# Fitting a minibinder to ketol-acid reductoisomerase

Let's begin with the surface our binder covered on ketol-acid reductoisomerase from Leifsonia xyli subsp. xyli. It was mostly helical, with leucines and aromatic rings lying among charged side chains. The second and third helices of a 93-residue minibinder lay across it. Every structure here was a computer model, and every binding outcome a prediction from it rather than a measurement.

The target sequence: MAEIYYDNDADLSIIQGKKVAVIGYGSQGHAHAQNLRDSGVEVVIGLKDGSKSTPKAEEAGFRVLSAAEAAQWADVVVILAPDQVQRTLYADDIRANLEAGNALVFGHGFNIRFGYIEAPEGVDVIMVAPKGPGHTVRREYEAGRGVPVIVAVEKDATGAAWPLVLSYAKGIGGLRAGGIKTTFTEETETDLFGEQAVLCGGVSQLVQYGFETLTEAGYQPQVAYFEVLHELKLIVDLMWEGGIAKQRWSVSDTAEYGDYVSGPRVIGPHVKENMKAVLSDIQDGTFAKRFIADQDAGAPEFLALRVKGEQHPIEATGRELRKLFAWNASNDDDYVDGEVAR

The starting binder: NDADELEDMLDELEDLLDEAIELGPDGPEVREEFEELMREFYYRFMATWDDFIYNGDDDDDDDDYYLRELWRLFKEFKRIFYQYIQFEHELAQ

Backbone model:
């Protein structure tokens, strides 16, 4: 059973007595900052010069400093910048400004787990990661509820890291719903594995192959798209609501029979062996090293893969169907094909 | 409640599809009417489905059979929609 903490397990006065710098004002950063401020915590925002987030943070009433100035000012430095920029941001702007007794707070374990960030002596290293989008974290807090969080302590240099991480989690409203104890290693490795093998990589590849198979057999692209991607939402909803067995019961007998006899032919034992290899590459640092090396070179592999993905015929068909149904048409206008948006 | 209304909309969609096929190139207004009702059906179906899945009380034994009924209605919609797509493809030939 996982250890779960609630509001009564934490002393809010601990984080209230700290000067907190939130580095980054994106989805999670704005929610952490606003929730902590509403909980009586003194908060500044740390951003790089020219950040597109500066106007939003100032409009919300926060004082915005450079990352270096924020780190120097703070007792607790919360690093919510994207994974690929944290190492450089930390090395250039944060590390020299940390003192013994300070704490680093992360929303994800990547840079700590793989050694791209190491805290100075005397500095605590903790994680608080809400299990929901930032707007939900903010909205639930305002309603007097909360979004569950995961909490972890990688380094307890002060002897007080656990009381601090729980106080922080309470300050963002997470302990109203529950704080689940984990480790940086567990969070990082399961998160990367899940998104690579199942939630994003695995499902996207399955959908693309399904679309290709049907269109290459001469079926209309609109029919193929609707069958393999659009309808998949309904199937996932059934699994989410009642599990796999109930999902199978809820569909037609023909679909359920086909599931049992064809599923293992498409997703055979070799897929599981491939999943083990993906997990191994995560665990031994092979994936992280490849990702960071590409990012340090200006992301040539990443950008080429993105262009290739955007050019898949399924994308043009999807745009047609979204227009035909007149829903989510504004979502097509919300991003520009072939450009980096994050 | 909504299942009866959704089924009535499917009946109307099938009638519009039959008329659109009969008129062929001469029925652009019927095709537009079909597409409007198709979008309305889909929007209302998804709203009903999402409400049932995410906001519904799931301790009622009617829930299992109602969800199966919604799935049946979606399959009927899918059949009608695919016939329309095939018709539009043939019309463009």
């Amino acid at each position: 059973m996982a250890e779960i903490y609630y509001d009564n397990d934490a002393d809010l006065s601990i984080i209230q007595g700290k000067k907190v710098a939130v580095i980054g004002y994106g989805s999670q950063g704005h929610a952490h900052a606003q929730n902590l401020r509403d909980s009586g915590v003194e908060v500044v925002i740390g951003l790089k010069d020219g950040s597109k987030s500066t106007p939003k943070a100032e409009e919300a009433g926060f004082r915005v400093l450079s990352a270096a100035e924020a780190a120097q000012w703070a007792d607790v430095v919360v690093i919510l910048a994207p994974d690929q920029v944290q190492r450089t941001l930390y090395a250039d702007d944060i590390r020299a400004n940390l003192e013994a007794g300070n704490a680093l707070v992360f929303g994800h374990g990547f840079n700590i787990r793989f050694g791209y960030i190491e805290a100075p002596e005397g500095v605590d290293v903790i994680m608080v990661a809400p299990k929901g989008p930032g707007h939900t974290v903010r909205r639930e807090y305002e309603a007097g509820r909360g979004v569950p969080v995961i909490v972890a302590v990688e380094k307890d240099a002060t002897g007080a890291a656990w009381p601090l991480v729980l106080s922080y989690a309470k300050g963002i409203g997470g302990l109203r719903a529950g704080g689940i104890k984990t480790t940086f290693t567990e969070e990082t490795e399961t998160d990367l594995f899940g998104e690579q093998a199942v939630l994003c990589g695995g499902v996207s590849q399955l959908v693309q192959y399904g679309f290709e198979t049907l269109t290459e057999a001469g079926y209309q692209p609109q029919v193929a798209y609707f069958e393999v991607l659009h309808e998949l939402k309904l199937i996932v909803d059934l699994m989410w609501e009642g599990g796999i067995a109930k999902q199978r019961w809820s569909v037609s007998d023909t679909a359920e029979y086909g599931d049992y006899v064809s599923g293992p032919r498409v997703i055979g034992p070799h897929v599981k062996e491939n999943m083990k290899a993906v997990l191994s590459d995560i665990q031994d640092g092979t994936f992280a090293k490849r990702f960071i090396a590409d990012q340090d070179a200006g992301a040539p592999e990443f950008l080429a893969l993105r262009v290739k993905g955007e050019q898949h015929p399924i994308e043009a068909t999807g745009r047609e169907l979204r227009k035909l149904f007149a829903w989510n048409a504004s979502n097509d206008d919300d991003y520009v094909d072939g450009e980096v948006a994050r | 409640n909504d299942a009866d209304e959704l089924e009535d909309m499917l009946d109307e969609l099938e009638d519009l599809l039959d008329e659109a096929i009969e008129l062929g190139p001469d029925g652009p207004e019927v095709r537009e009417e079909f597409e409007e009702l198709m979008r309305e059906f889909y929007y209302r179906f998804m709203a009903t489905w999402d409400d049932f899945i995410y906001n519904g009380d799931d301790d009622d034994d009617d829930d299992d059979y109602y969800l199966r009924e919604l799935w049946r209605l979606f399959k009927e919609f899918k059949r009608i929609f695919y016939q329309y797509i095939q018709f539009e493809h043939e019309l463009a030939q």

A script chose the mutations, and each variant was built on the incumbent, the best design up to then. Mutated residues were always the binder's, and the partners I name for them were the target's.

## Around Asp237 and Phe226

We started with Ile53→Asn, Asp64→Ile and Ile85→Gln. Ile53 had rested on Asp237, Trp240 and Glu241, Asp64 had paired with Lys246 and touched Trp249, and Ile85 had met Gln220 and Gln222. When these entered the incumbent, predicted binding weakened sharply. Both new amides only grazed the target, and Ile64 could form no salt bridge. Lost packing and lost charge pairing may both have mattered.

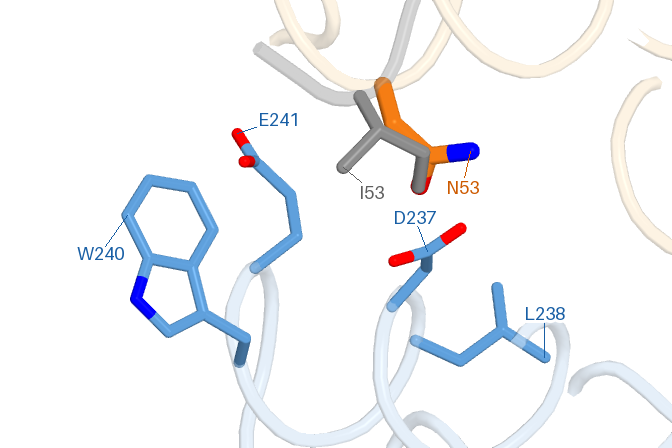
Ile53→Asn beside Asp237, Leu238, Trp240 and Glu241, with the old side chain gray, the new one orange and target residues blue. These views use one predicted model apiece and draw its polar contacts as dashes; a bond that most other predictions lack is treated as absent in the text.

Next came Leu67→Tyr and Lys78→Gln. Leu67 had touched Leu238, while Lys78 had lain on Phe226 and formed salt bridges with Glu227 and Glu231. For this pair, predicted binding was lower. Tyr67 still touched Leu238, and Gln78 hydrogen-bonded to Glu231. A neutral amide was probably a poor substitute between two acids, even though the binder's Lys75 now paired with Glu231.

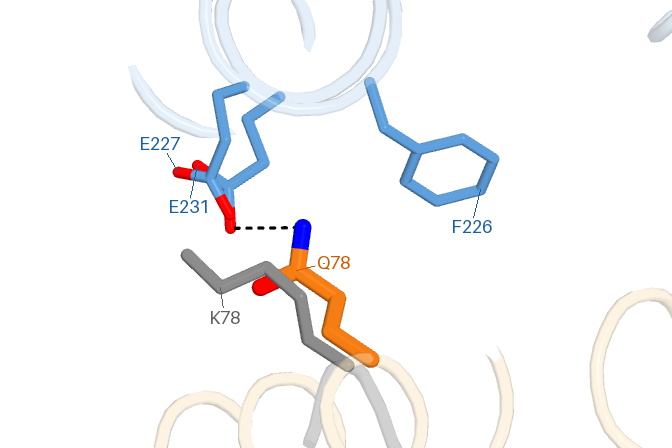
Lys78→Gln with Phe226, Glu227 and Glu231.

Then we had Tyr54→Phe, Arg68→Thr and Phe81→Trp. Tyr54 had hydrogen-bonded to Asp237, Arg68 had leaned on Trp249, and Phe81 had nestled against Phe226, Leu324 and Phe325. The computed result was weaker binding. Phe54 lacked the bonding hydroxyl, short Thr68 hardly reached Trp249, and Trp81 lost Phe226. Any of these could have contributed.

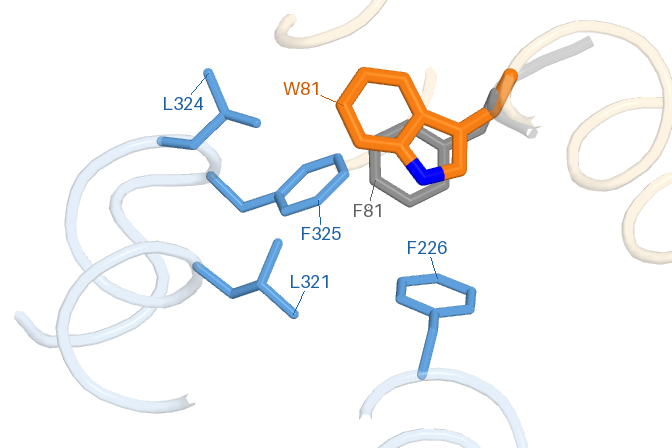
Phe81→Trp among Phe226, Leu321, Leu324 and Phe325.

Phe81→Trp returned with Ile53→Arg, altering that same hydrophobic cluster and the contact with Trp240. Predicted affinity was severely compromised. Arg53 gained a salt bridge to Asp237, but left Trp240 and approached the like-charged Lys233. Trp81 traded Leu324 for Leu321. The new ion pair apparently could not pay for the disturbed fit.

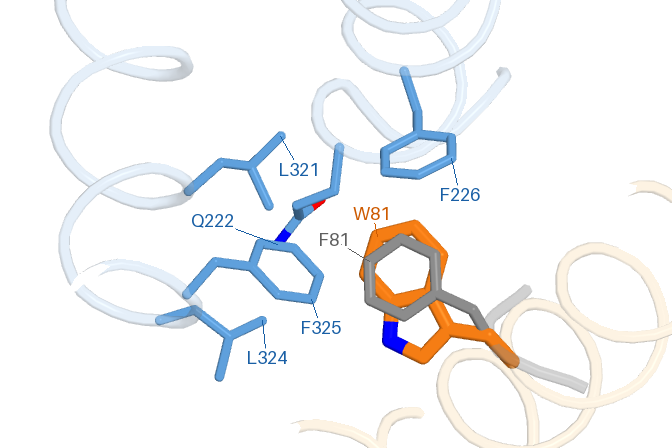
Phe81→Trp with Gln222, Phe226, Leu321, Leu324 and Phe325.

## The stretch around Leu234

Now consider Trp49→Lys with Tyr82→Leu. Trp49 had covered Leu234 and Leu238 and hydrogen-bonded to Asp237; Tyr82 had covered Val223 and Phe226 and bonded to Glu227. On evaluation, the pair badly hurt predicted binding. The binder could no longer be placed reliably, perhaps because two rings that combined packing with hydrogen bonding had gone together.

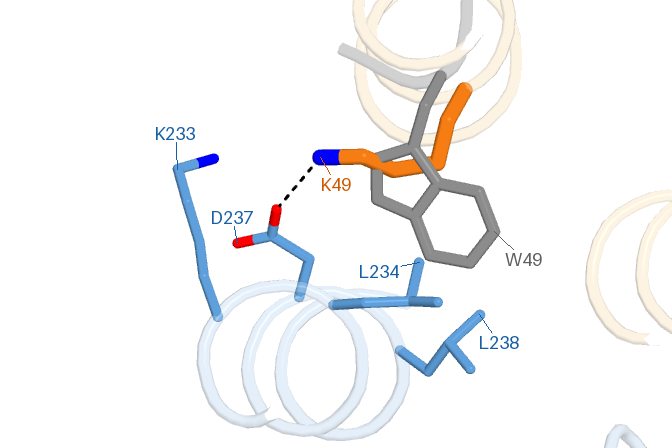
Trp49→Lys near Lys233, Leu234, Asp237 and Leu238.

Phe45→Asn, Trp49→Asp and Leu67→Tyr replaced residues that together had covered Leu234 and Leu238. With these introduced, predicted binding fell steeply. Again no trustworthy arrangement emerged. Polar groups over leucines, and an acid beside Asp237, were plausible causes.

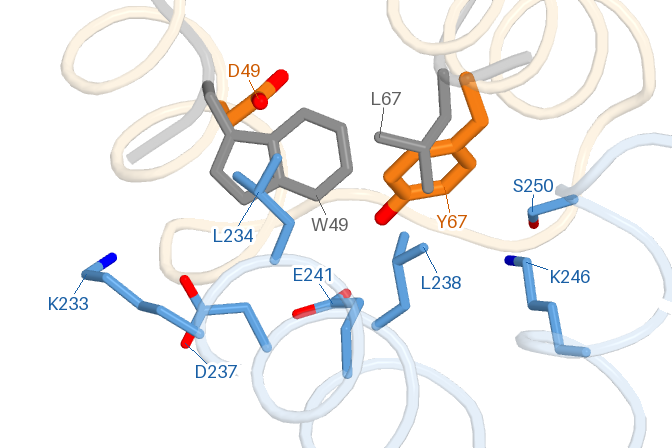
Leu67→Tyr and Trp49→Asp with Lys233, Leu234, Asp237, Leu238, Glu241, Lys246 and Ser250.

## His230, Phe325 and their neighbors

The next variant combined Tyr42→Trp, Asp58→Pro and Arg68→Lys. Tyr42 had hydrogen-bonded to His230 and touched Phe325 and Trp327, Asp58 had sat near the like-charged Glu241, and Arg68 had rested on Trp249. For this trio, predicted binding was higher, and it became the incumbent. Trp42 kept the His230 bond while exchanging Trp327 for Phe226. Pro58 touched Glu241 and Gly242, its backbone bonding to Lys246, and Lys68 bonded to Trp249's backbone. Less repulsion and better packing may have helped, though no mutation was isolated.

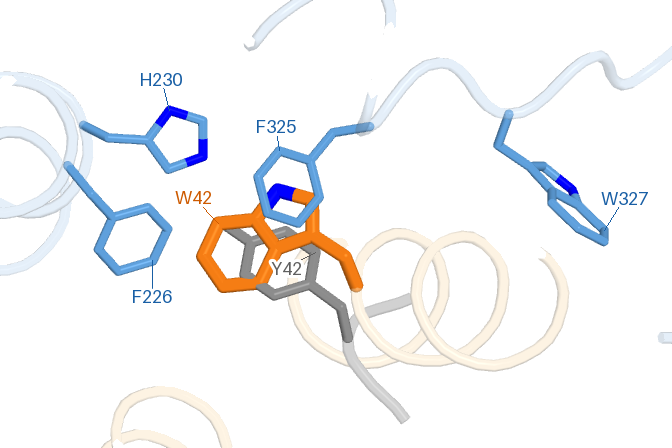
Tyr42→Trp with Phe226, His230, Phe325 and Trp327.

On that new background came Glu40→Arg, Tyr43→Ser and Ile85→Phe. The first two positions had touched Trp327, and Ile85 had touched Gln222. The calculation gave weaker binding. Phe85 reached Leu324, but neither Arg40 nor Ser43 held on to the target, so uncovering Trp327 may have outweighed that gain.

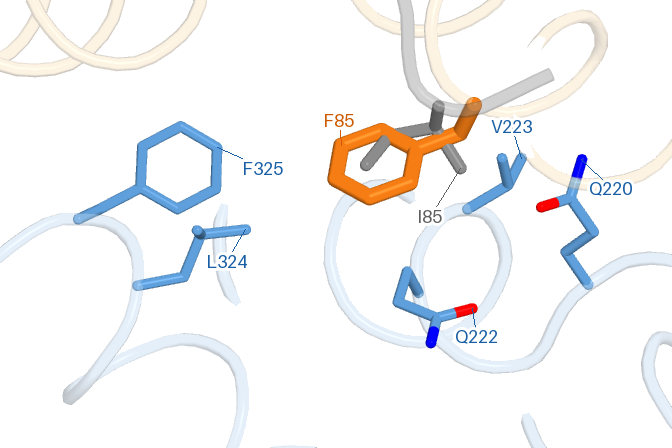
Ile85→Phe beside Gln220, Gln222, Val223, Leu324 and Phe325.

Phe77→Tyr and Phe81→Glu changed two rings that had both pressed on Phe325. Predicted affinity was heavily compromised, and the model could not settle on a bound position. Burying a carboxylate among hydrophobic residues would be costly, although Tyr77's hydroxyl might have shared the blame.

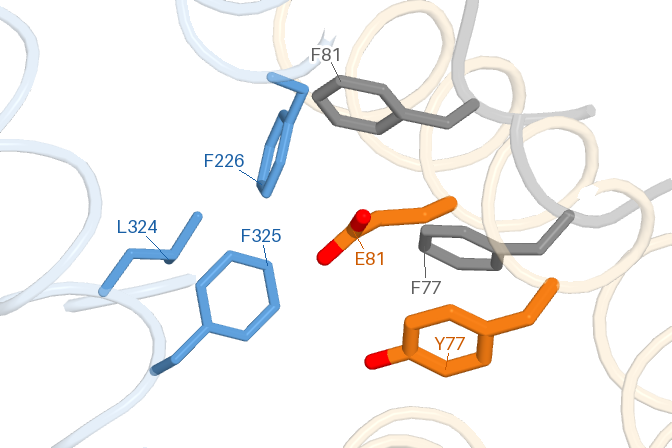
Phe81→Glu and Phe77→Tyr facing Phe226, Leu324 and Phe325.

Then came Tyr43→Gln, Asp64→Lys and Phe81→Leu, at positions that had contacted Trp327, Lys246 and the Phe325 cluster, respectively. Evaluated together, they hurt predicted binding. Gln43 made no lasting contact, Lys64 put a positive charge against Lys246, and Leu81 reached only Phe226. Hydrophobicity alone seemed insufficient to fill position 81.

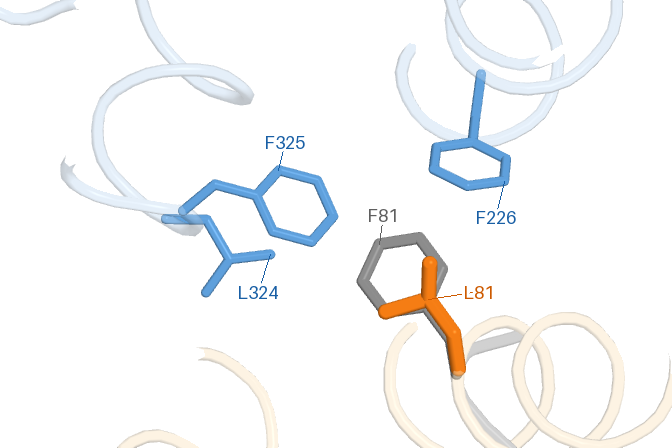
Phe81→Leu with Phe226, Leu324 and Phe325.

## The charged side chains

Take Glu40→Gln, Arg44→Tyr and Lys78→His. Glu40 had touched Trp327, Arg44 had no regular partner, and Lys78 had bridged Glu227 and Glu231. When these were introduced, predicted binding weakened greatly. Neither Gln40 nor Tyr44 engaged the target. His78 hydrogen-bonded to both glutamates, but, being mostly neutral, probably could not replace lysine's charge.

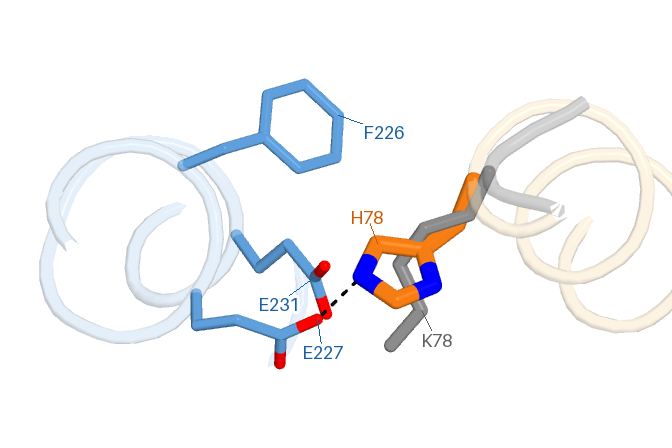
Lys78→His with Phe226, Glu227 and Glu231.

Pro58→Ala and Lys78→Asn revisited the loop on Glu241 and Gly242 and that same bridge. For this variant, predicted binding was much lower. Ala58 kept only the backbone bond to Lys246, and Asn78 only the contact with Phe226. Once more, the glutamates appeared to need a long, positive partner.

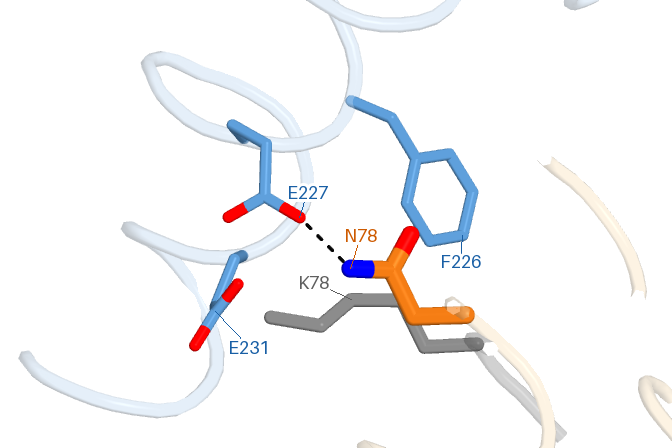
Lys78→Asn with Phe226, Glu227 and Glu231.

Met38→Ile and Asp50→Glu followed. Met38 had lain against Leu324 and Phe325; Asp50 had paired with Lys233, close to Asp237. Computed binding came out far weaker. Glu50 kept the salt bridge and avoided Asp237, but Ile38 lost its hold, and the binder's Trp42 left Phe226. I would suspect the shorter, branched isoleucine, though it was never tested alone.

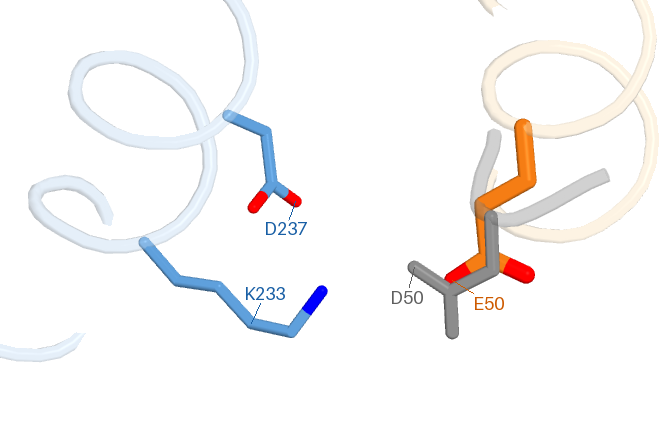
Asp50→Glu with Lys233 and Asp237.

Glu40→Gln reappeared with Ile53→Tyr, changing residues that had touched Trp327 and the patch around Trp240. Predicted affinity was strongly compromised. Gln40 stayed on Trp327 this time, but Tyr53 swapped Trp240 for Leu238, and the binder's Pro58 lost its contacts. Like asparagine and arginine, tyrosine missed Trp240, suggesting that isoleucine's shape mattered.

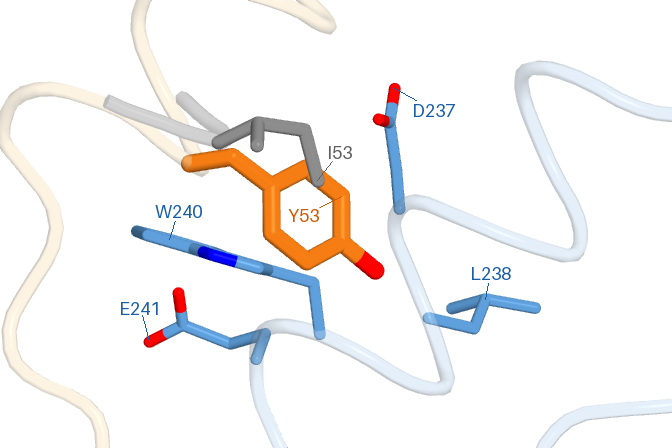
Ile53→Tyr with Asp237, Leu238, Trp240 and Glu241.

## The edges at Glu241 and Gln222

Next were Glu35→Leu and Asp63→His. Glu35 had only brushed Leu324, and Asp63 had no consistent contact. On evaluation, these helped predicted binding, and the variant became the incumbent. Leu35 still only brushed Leu324, while His63 hydrogen-bonded to Glu241. The binder's Tyr54 regained its hold on Asp237 and Trp240, although Pro58 came away. Replacing an acid with a hydrogen-bond donor near Glu241 was a likely benefit, but the two mutations could not be separated.

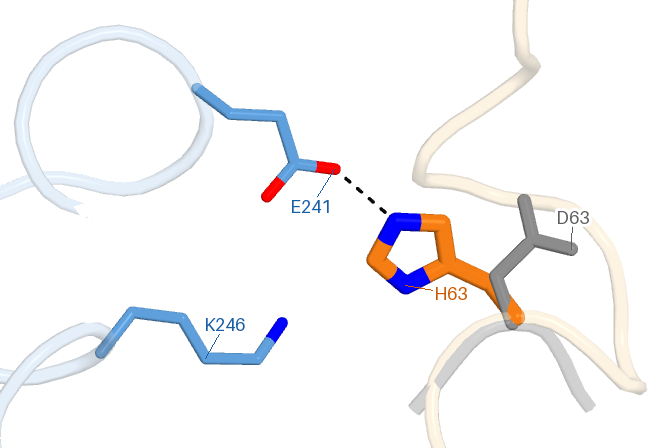
Asp63→His with Glu241 and Lys246.

Onto this came Asp64→Gln, Phe74→Leu and Ile85→Lys. Asp64 had paired with Lys246, Phe74 had spanned Phe226, Glu231 and Leu234, and Ile85 had met Gln220 and Gln222. With these introduced, predicted binding weakened. Lys85 hydrogen-bonded to both glutamines, and the binder's Asp59 took over the Lys246 bridge from position 64. Yet Leu74 missed Phe226 and the binder's Trp71 left Leu234, so looser central packing may have been responsible.

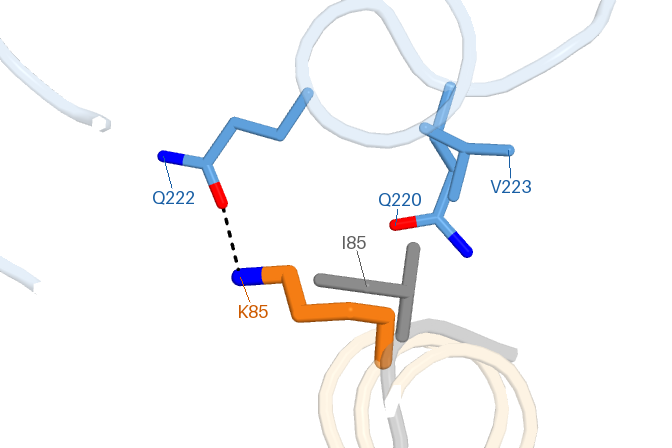
Ile85→Lys with Gln220, Gln222 and Val223.

## What the target asked of a binder

The best design overall, confidently modeled and predicted to bind better than the start, carried Glu35→Leu, Tyr42→Trp, Asp58→Pro, Asp63→His and Arg68→Lys.

Its sequence: NDADELEDMLDELEDLLDEAIELGPDGPEVREEFLELMREFWYRFMATWDDFIYNGDPDDDDHDYYLKELWRLFKEFKRIFYQYIQFEHELAQ

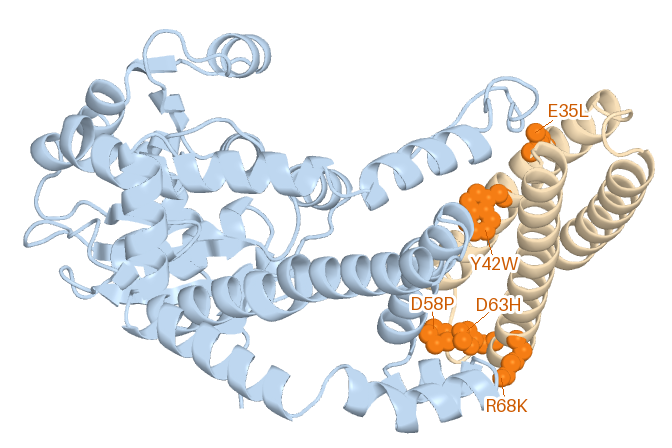
The final complex, with the target pale blue, the binder pale orange and side chains that differ from the start as orange spheres.

Remembering that mutations always came in groups, what did the predictions favor? They favored a largely aromatic binder face: Trp42, Phe74, Phe77, Phe81 and Tyr82, with flexible Met38, over the target's Phe226, Leu324 and Phe325, and Trp49 and Trp71 over its Leu234 and Leu238. Compact Ile53 suited the target's Trp240, and Tyr43 covered its Trp327.

Around that core, they favored matched polar partners: the binder's Lys78 between Glu227 and Glu231, acids at 50 and 64 facing Lys233 and Lys246, and hydrogen-bond donors at 54 and 63 facing Asp237 and Glu241. They disfavored variants that put charges at binder positions 49 or 81, resized Phe81, replaced Ile53 or neutralized Lys78, even when new contacts formed in exchange.